The target was a bacterial RNA polymerase sigma factor.

Its sequence: MADASSEGTDKNDTKEALVTRQSQDAVSAVSSMMREHQKAVFSLAYARLRNAHDAEDVTQDVFVEAFRQIRKLKDARHVLPWLFRVTSCRCKDHVRKVIRREKREADFAWMRSLNPLDDPTLEEQRRDALVKAVDGLPEKFRVVVMLKHFARLSYDDISKMTGLSKTTIDGRLRTAKKRLRKTLSAIGEEAD

The starting minibinder: MTIEELAKKSPDEQERIVFEAMRQQRRETGETLGEMAYHALKKFFRKLEREMNGDDRDDRDDRD

The predicted pose of the binder on its target:
Amino acid sequence: MADASSEGTDKNDTKEALVTRQSQDAVSAVSSMMREHQKAVFSLAYARLRNAHDAEDVTQDVFVEAFRQIRKLKDARHVLPWLFRVTSCRCKDHVRKVIRREKREADFAWMRSLNPLDDPTLEEQRRDALVKAVDGLPEKFRVVVMLKHFARLSYDDISKMTGLSKTTIDGRLRTAKKRLRKTLSAIGEEAD
Amino acid sequence: MTIEELAKKSPDEQERIVFEAMRQQRRETGETLGEMAYHALKKFFRKLEREMNGDDRDDRDDRD
């Protein structure tokens, strides 16, 4: 077997053998890194943009940038803080693009609103209500909710990523739950 | 291909590889990140509703 990973480098032969497969190996290596961090990146992007499609676009952009700078990531030791900064920058850029696109699409969106869908399904109503509740949080609370409850980061990892103290993270999560409970108690889906 | 070799590819090829990796993950999970986020938030809201009703189950996983 022509396993070049054994060439005296000895970078843990088993791991190198897993990486040596051609173009499919590249996709697999990228997939593994994305699997580790994509929910955290998406969580930050969604918390800022409040649009799932835009957050997915930002997530893709972040990982393209991560792989362009992969050598720096290995040396930086703080992948999570780096991902936070890159995501923040990409969200700012994306907001500028959305504003420009919305000026053009405002004309089209106005035309579409003249013929609204009359009867969303019950599941669509529940989705809209849930999304509306999360989007109604101030950003600082939405960030920690998404990181904790979608990305499933520990307080320690959230702290490393955001720079917030664990006490601040805990306080923000408790305040976010309080706000969300208030929304749920109002049976807010129908009240408004 | 090593990650360093990936880093040397053109910007267009890097984007194609990342896009393909995202498509592969969607194929494996059957969902987009947005759909996964919705399901996770729905689960979180159900837990919150149980807490409002006095059902005190299993918040200890949040502590780490």

Every structure and binding effect I describe was computed, and none was measured.

The first mutant combined p.Glu28Lys, p.Ala40Ile and p.Met52Pro, and with these in place the binder was predicted to underperform the starting design. Binder position 28 had no lasting contact either way, and Ile40 rested on target Phe150 as alanine had. Met52, however, had lain against target Arg181 and Ser185, whereas proline only grazed Arg181, and binder Glu51 lost its salt bridge to that arginine. Proline may have disturbed the end of the helix.

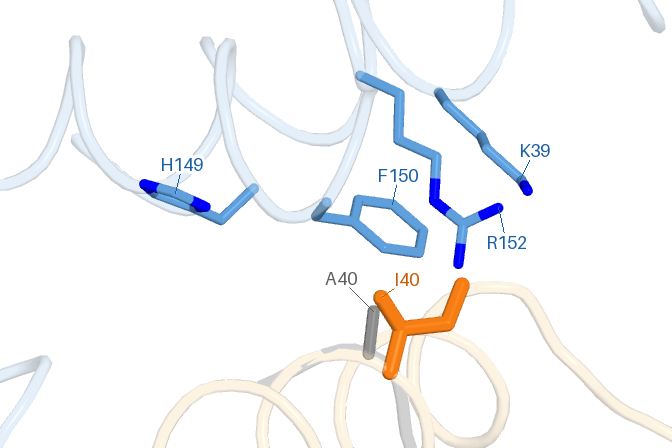
Here is p.Ala40Ile, with the old side chain gray, the new one orange, and target Lys39, His149, Phe150 and Arg152 blue. Each close-up shows one of several predicted models, with close polar atoms joined by dashes; the description keeps to bonds found in a majority of the models.

For p.Gln14Ser, p.Phe45Ala and p.Asp62Thr, the predicted verdict was roughly affinity-neutral, so the starting design stayed. Binder Ser14 settled against target Phe67, and position 62 remained unengaged. Phe45 had reached target Leu130, Ala133, Val134, Leu180 and Leu184, while alanine kept only Leu130. Perhaps this hydrophobic patch did not need a whole aromatic ring, or perhaps the serine made up for its loss.

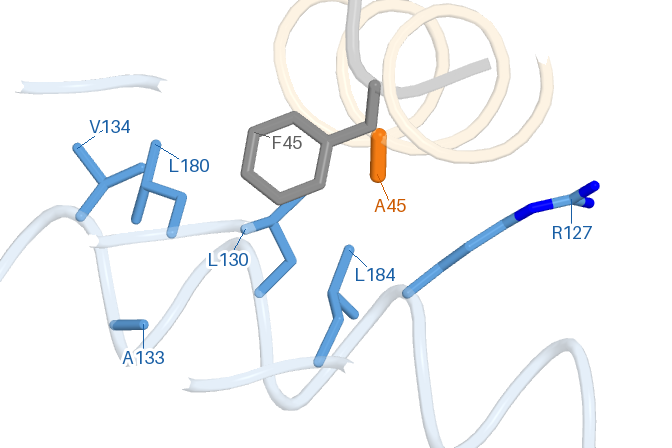
This is p.Phe45Ala among target Leu130, Ala133, Val134, Leu180 and Leu184.

Assuming the binder acquired p.Met36Phe, p.Tyr38Ile and p.Leu48Phe, the complex was expected to be far less stable. Binder Phe36 added target Lys39 to its Phe150 contact, but Ile38 largely surrendered the tyrosine's hold on target Arg127 and Leu130. Leu48 had fitted among target Lys177, Leu180, Arg181 and Leu184, and phenylalanine retained just Leu180. Binder Leu41 also lost target Val134 and Met146, suggesting that the third helix sat less snugly.

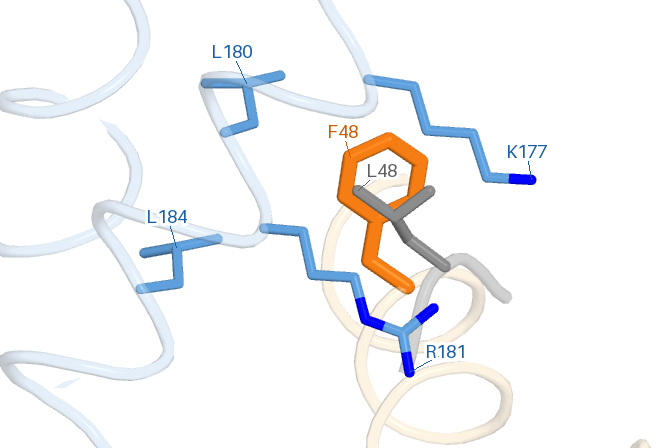
The change p.Leu48Phe is shown with target Lys177, Leu180, Arg181 and Leu184.

For the mutant with p.Ile17Met, p.Met36Tyr and p.Phe45Met, predicted binding deteriorated. Binder residue 17 moved from target Val27 to Phe67, and Tyr36 gained target Lys39 and a hydrogen bond to the Phe150 backbone. Met45 held only target Leu130. Since the same shrinkage had been tolerated in the Ala45 mutant, I could not pin the decline on it.

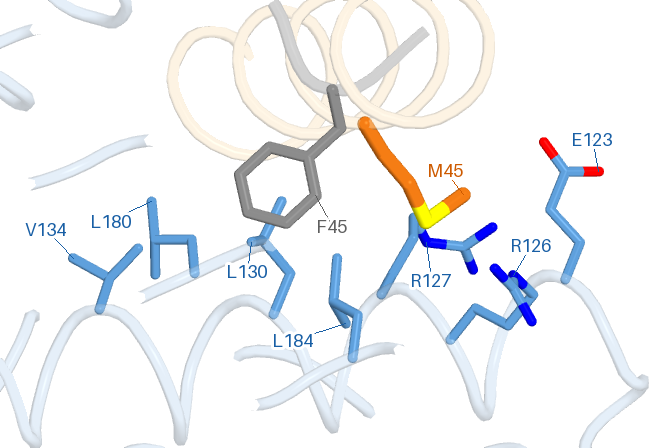
Here is p.Phe45Met near target Leu130, Val134, Leu180 and Leu184.

With p.Gln14Arg alone in place, the binder was predicted to outperform the starting design, and this became the best design so far. Glutamine had only brushed target Phe67 and Arg68. Arginine hydrogen-bonded to the backbone of both and leaned on target Ile70, while binder Leu6 picked up target Val30. The long reach and hydrogen-bond donors of arginine apparently outweighed having target Arg71, a like charge, nearby.

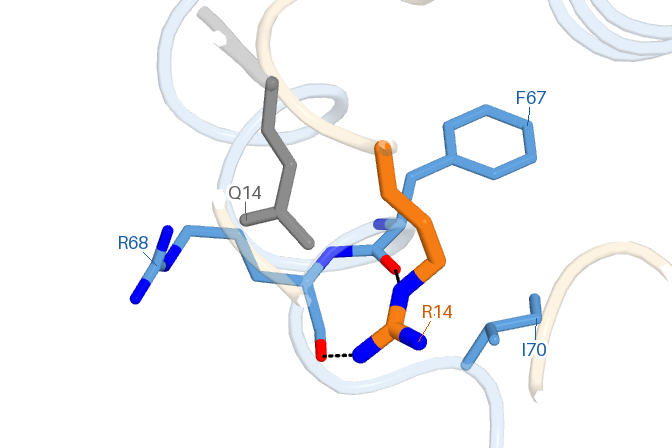
This view shows p.Gln14Arg with target Phe67, Arg68 and Ile70.

The combination of p.Arg14Gln, p.Glu15Asp and p.Gln25Arg was computed to be affinity-reducing. Returning to glutamine undid those backbone bonds, which alone might explain the result. The shorter binder Asp15 kept the salt bridge to target Arg68 but no longer reached Val64. Binder Gln25 had hydrogen-bonded to target Ser31 and Gln38; arginine instead lay against target Met34 and Arg35, bringing positive charges together.

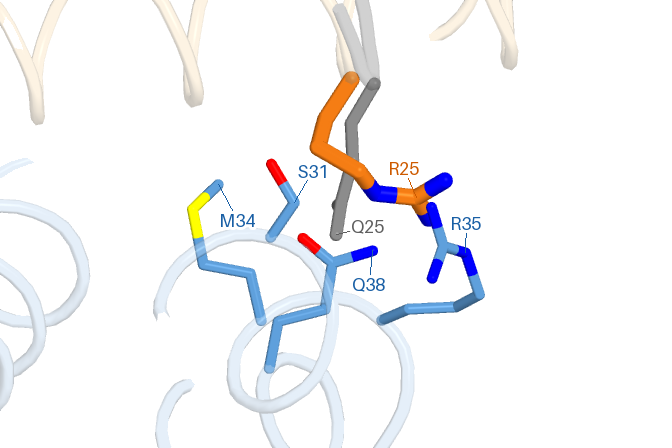
Here p.Gln25Arg appears with target Ser31, Met34, Arg35 and Gln38.

Given p.Arg14Lys, p.Met36Phe and p.Glu51Leu, the modelled complex was far less stable than with the best design so far. The binder shifted on the target. Its Lys14 kept the backbone bond to target Arg68 but not to Phe67, and its Phe36 left target Phe150 for Gln38 and Lys39. Leu51 touched target His149 and, lacking a charge, held target Arg181 through its own backbone instead of a salt bridge. Any of these could have contributed.

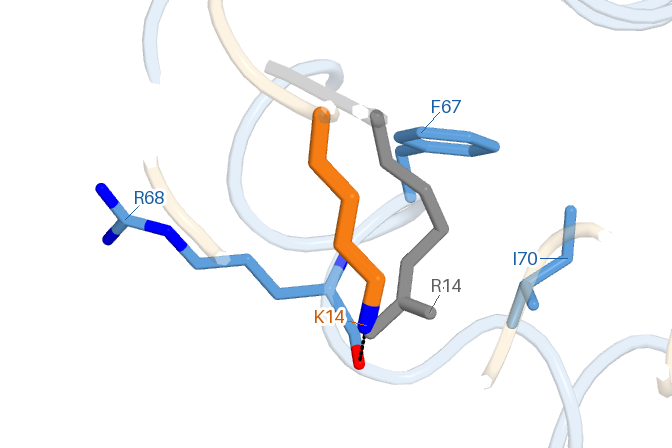
The change p.Arg14Lys is drawn beside target Phe67, Arg68 and Ile70.

For the p.Glu35Asp, p.Ala40Pro and p.Glu51Ile mutant, binding was expected to weaken. Again the binder moved. Its Asp35 found no stable partner, and Ile51 gave up the salt bridge to target Arg181 while meeting His149 and Lys177. Pro40 still touched target Phe150, but binder Met36 and Ala37 both came off that ring. Proline cannot donate a helical hydrogen bond, so I suspected a distorted helix.

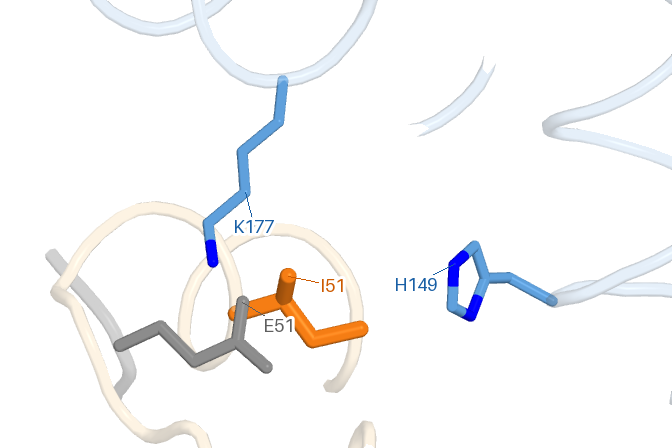
This is p.Glu51Ile with target His149 and Lys177, the old binder overlaid on the new pose.

Carrying p.Lys42Val, the binder roughly matched the best design so far in the prediction, and the change was not kept. Lysine had formed a salt bridge with target Glu123 and rested on Leu130. Valine sat against target Arg127 instead, and binder Tyr38 gained target Val131. Either the salt bridge was worth little or the new packing repaid it.

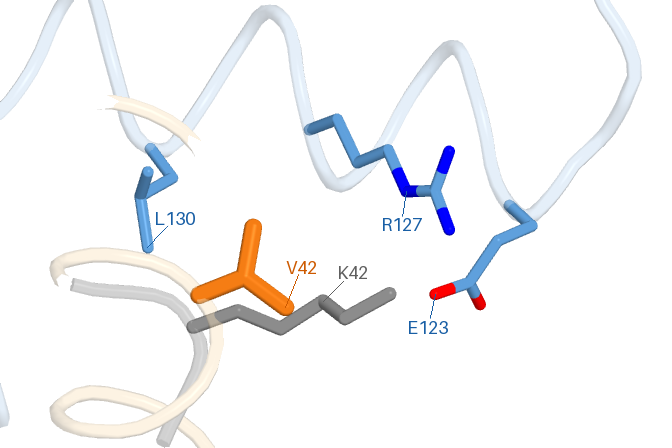
Here is p.Lys42Val with target Glu123, Arg127 and Leu130.

The predicted verdict on p.Leu6Ser, p.Lys9Asn and p.Phe44Pro was strongly affinity-reducing. The binder could not be placed reliably, leaving no new contacts to read. Previously its Leu6 had covered target Val30, Lys9 had skimmed target Ala26, and Phe44 had nestled among target Val145, His149, Lys177 and Leu180. Stripping hydrophobic side chains from separate sites while putting proline into a helix was plausibly too much.

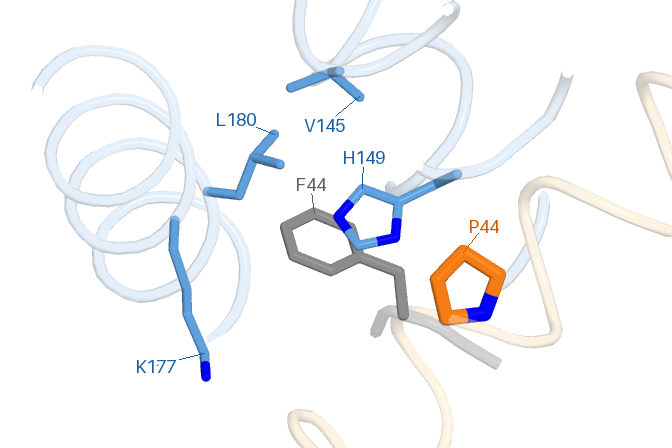
This view shows p.Phe44Pro with target Val145, His149, Lys177 and Leu180.

Once the binder took on p.Gln25His, p.Glu31Met and p.Tyr38Arg, the complex was predicted to be less stable. Binder His25 lost the hydrogen bonds to target Ser31 and Gln38, and position 31 stayed out of steady contact. Tyr38 had engaged target Glu123, Arg127 and Leu130; arginine went instead to target Ala52, His53 and Glu56. The binder shifted, and its Thr32 and Gly34 lost their hydrogen bonds to that glutamate. The arginine's new salt bridge with Glu56 may have displaced them.

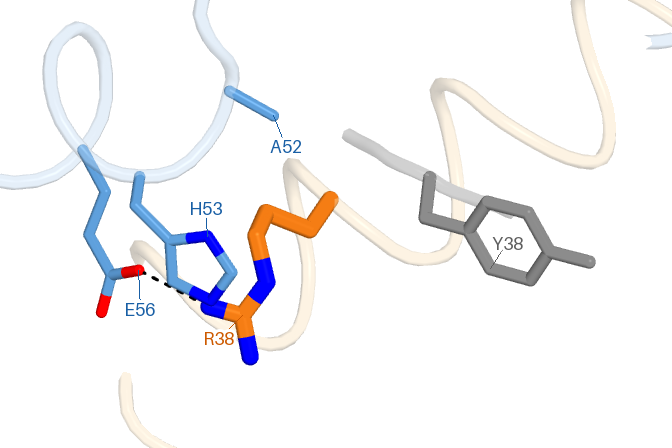
Here is p.Tyr38Arg with target Ala52, His53 and Glu56, the old binder overlaid on the new pose.

For the p.Leu6Lys mutant, modelled binding deteriorated. Leucine had rested on target Val30, whereas lysine found no lasting partner. Binder Met1 and Ile3 also lost target Ala26 and Ile70, respectively, and Arg14 lost its bond to the target's Phe67 backbone. This change came alone, so it was good evidence that this hydrophobic corner disfavored lysine.

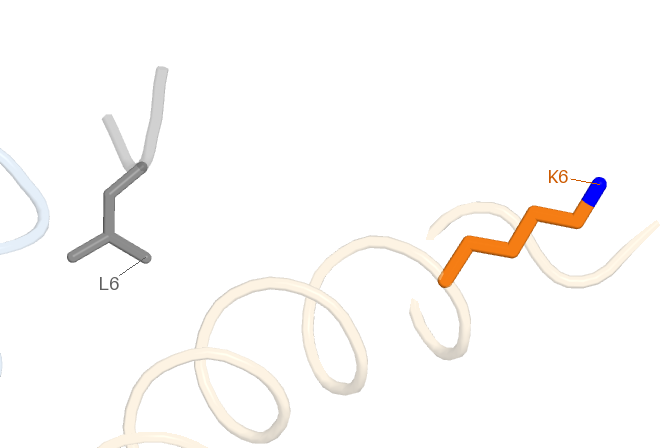
The change p.Leu6Lys is shown with the old binder overlaid on the new pose and no target residue near enough to draw.

With only p.Glu35Asp in place, the binder was expected to be about level with the best design so far, which stayed as it was. Glutamate had hardly met target Arg127, while aspartate formed a salt bridge with it. Such pairs compete with water, which may be why this one brought no clear gain.

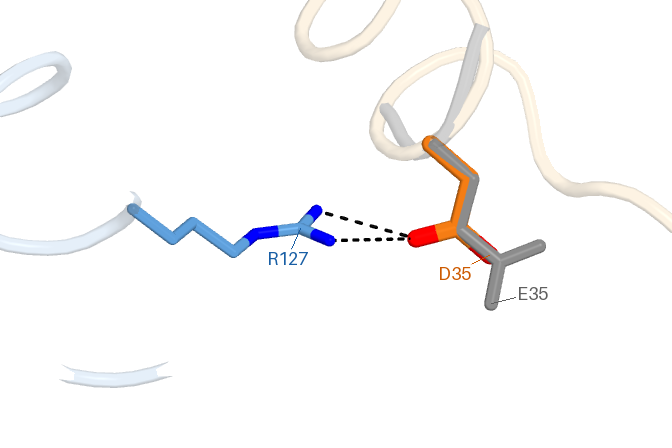
This is p.Glu35Asp beside target Arg127.

Together, p.Ile17Arg, p.Glu35Asp and p.Lys42Asp were predicted to be affinity-reducing. Binder Ile17 had covered target Ala26, Val27 and Val30, and arginine held none of them. Asp35 paired with target Arg127, and Asp42 with target Arg126 in place of Glu123. The binder shifted and shed contacts around its first helix. Since Asp35 alone had been neutral, suspicion fell on the other changes, particularly the loss of hydrophobic packing at 17.

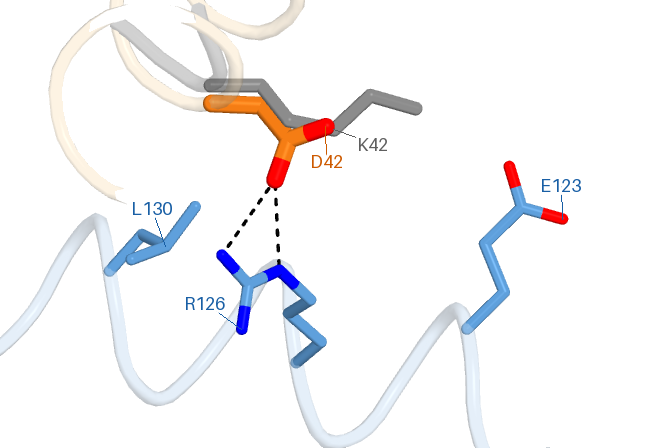
Here p.Lys42Asp appears with target Glu123, Arg126 and Leu130.

Assuming the binder acquired p.Ile17Leu, p.Lys42Val and p.Phe45Leu, the complex was expected to be more stable, and all three joined Arg14 in the best design so far. Binder Leu17 kept target Ala26, Val27 and Val30, Val42 met target Arg127, and Leu45 retained target Leu130, Val134 and Leu180. Binder Ile3, Leu6 and Phe19 gained target Leu73, Met33 and Gln60, respectively, although Glu51 lost its salt bridge. Val42 alone had been neutral, so one or both leucines, or the combination, may have seated the helices better.

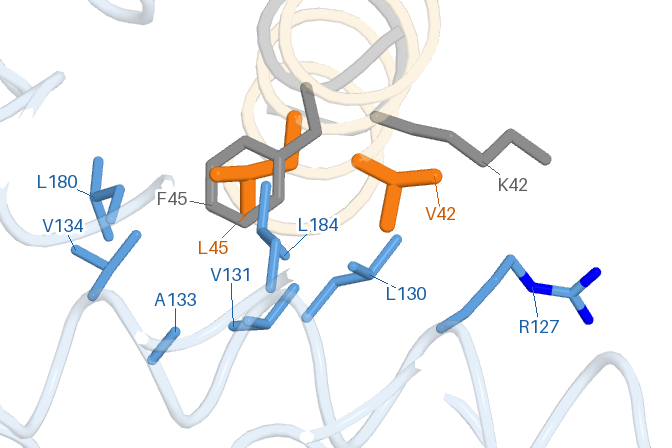
This view shows p.Phe45Leu and p.Lys42Val with target Arg127, Leu130, Val134 and Leu180.

For the mutant with p.Leu6Val, p.Met36Gln and p.Glu49Ile, predicted binding fell below that new level. Binder Leu6 had reached target Val30, Met33 and Ile70, while the shorter valine met Ala26 and Phe67 instead. Gln36 stayed on target Phe150, though with a more polar side chain. Ile49 exchanged a salt bridge to target Arg126 for contact with Leu184. Each was a plausible cost, and none was tested separately.

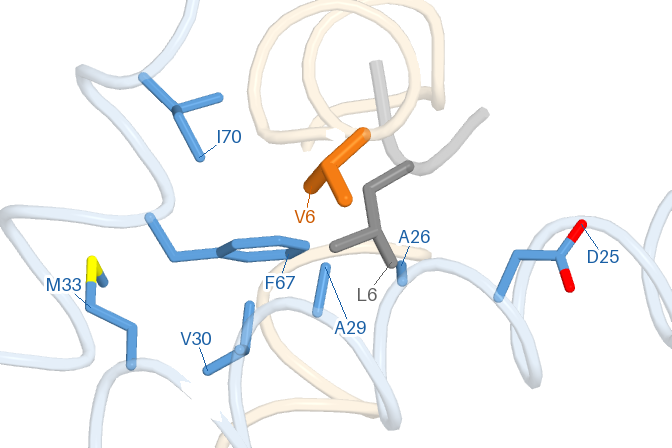
Here is p.Leu6Val among target Ala26, Val30, Met33, Phe67 and Ile70.

With p.Phe44Trp in place, the binder was predicted to roughly match the best design so far, and phenylalanine stayed. Tryptophan touched the same target residues, Val145, His149, Lys177 and Leu180, but binder Leu41 lost target Val134 and Leu48 lost target Leu180. The site seemed to accommodate the larger ring without rewarding it.

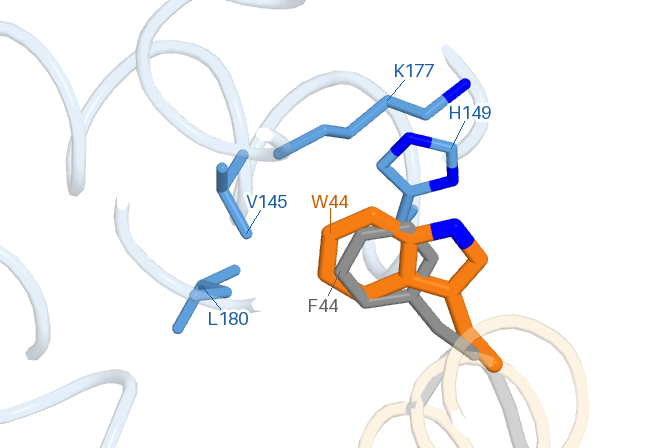
The change p.Phe44Trp is drawn with target Val145, His149, Lys177 and Leu180.

The best design overall therefore carried p.Gln14Arg, p.Ile17Leu, p.Lys42Val and p.Phe45Leu. It was predicted to bind far better than the start, with a confidently modelled interface.

Its sequence: MTIEELAKKSPDERERLVFEAMRQQRRETGETLGEMAYHALVKFLRKLEREMNGDDRDDRDDRD

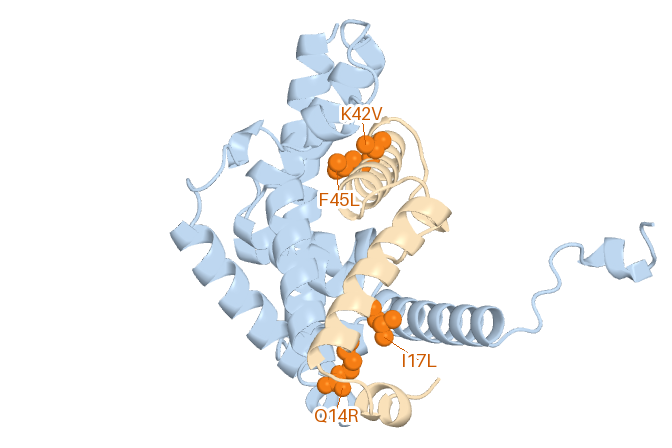
The whole final complex is shown with the target pale blue, the binder pale orange and the changed side chains as orange spheres.

So what did this target want? The predictions favored hydrophobic packing across two regions. In one, binder Ile3, Leu6, Leu17 and Val18 covered the surface around target Val27, Val30, Met33, Phe67 and Ile70. At its edge, they favored arginine at binder position 14, bonded to the target backbone, the only change that helped by itself.

In the other, binder Leu41, Leu45 and Leu48 met the patch around target Leu130, Val134, Met146 and Leu180, beside an aromatic ring at binder position 44, where phenylalanine and tryptophan served about equally. Binder Met36, Ala37 and Ala40 surrounded target Phe150, and Tyr38 lay on target Arg127. Between the regions, the favored design kept hydrogen bonds from binder Gln25 to target Ser31 and Gln38, and from binder Thr32 and Gly34 to target Glu56.

The predictions argued directly against lysine at binder position 6. Less directly, because these changes came in groups, they argued against arginine at 17, proline in the third helix, phenylalanine at 48, and replacing Gln25, Met36 or Tyr38. Gaining a salt bridge at 35 or losing one at 42 made little difference. Above all, they favored keeping the hydrophobic faces seated and those hydrogen bonds intact.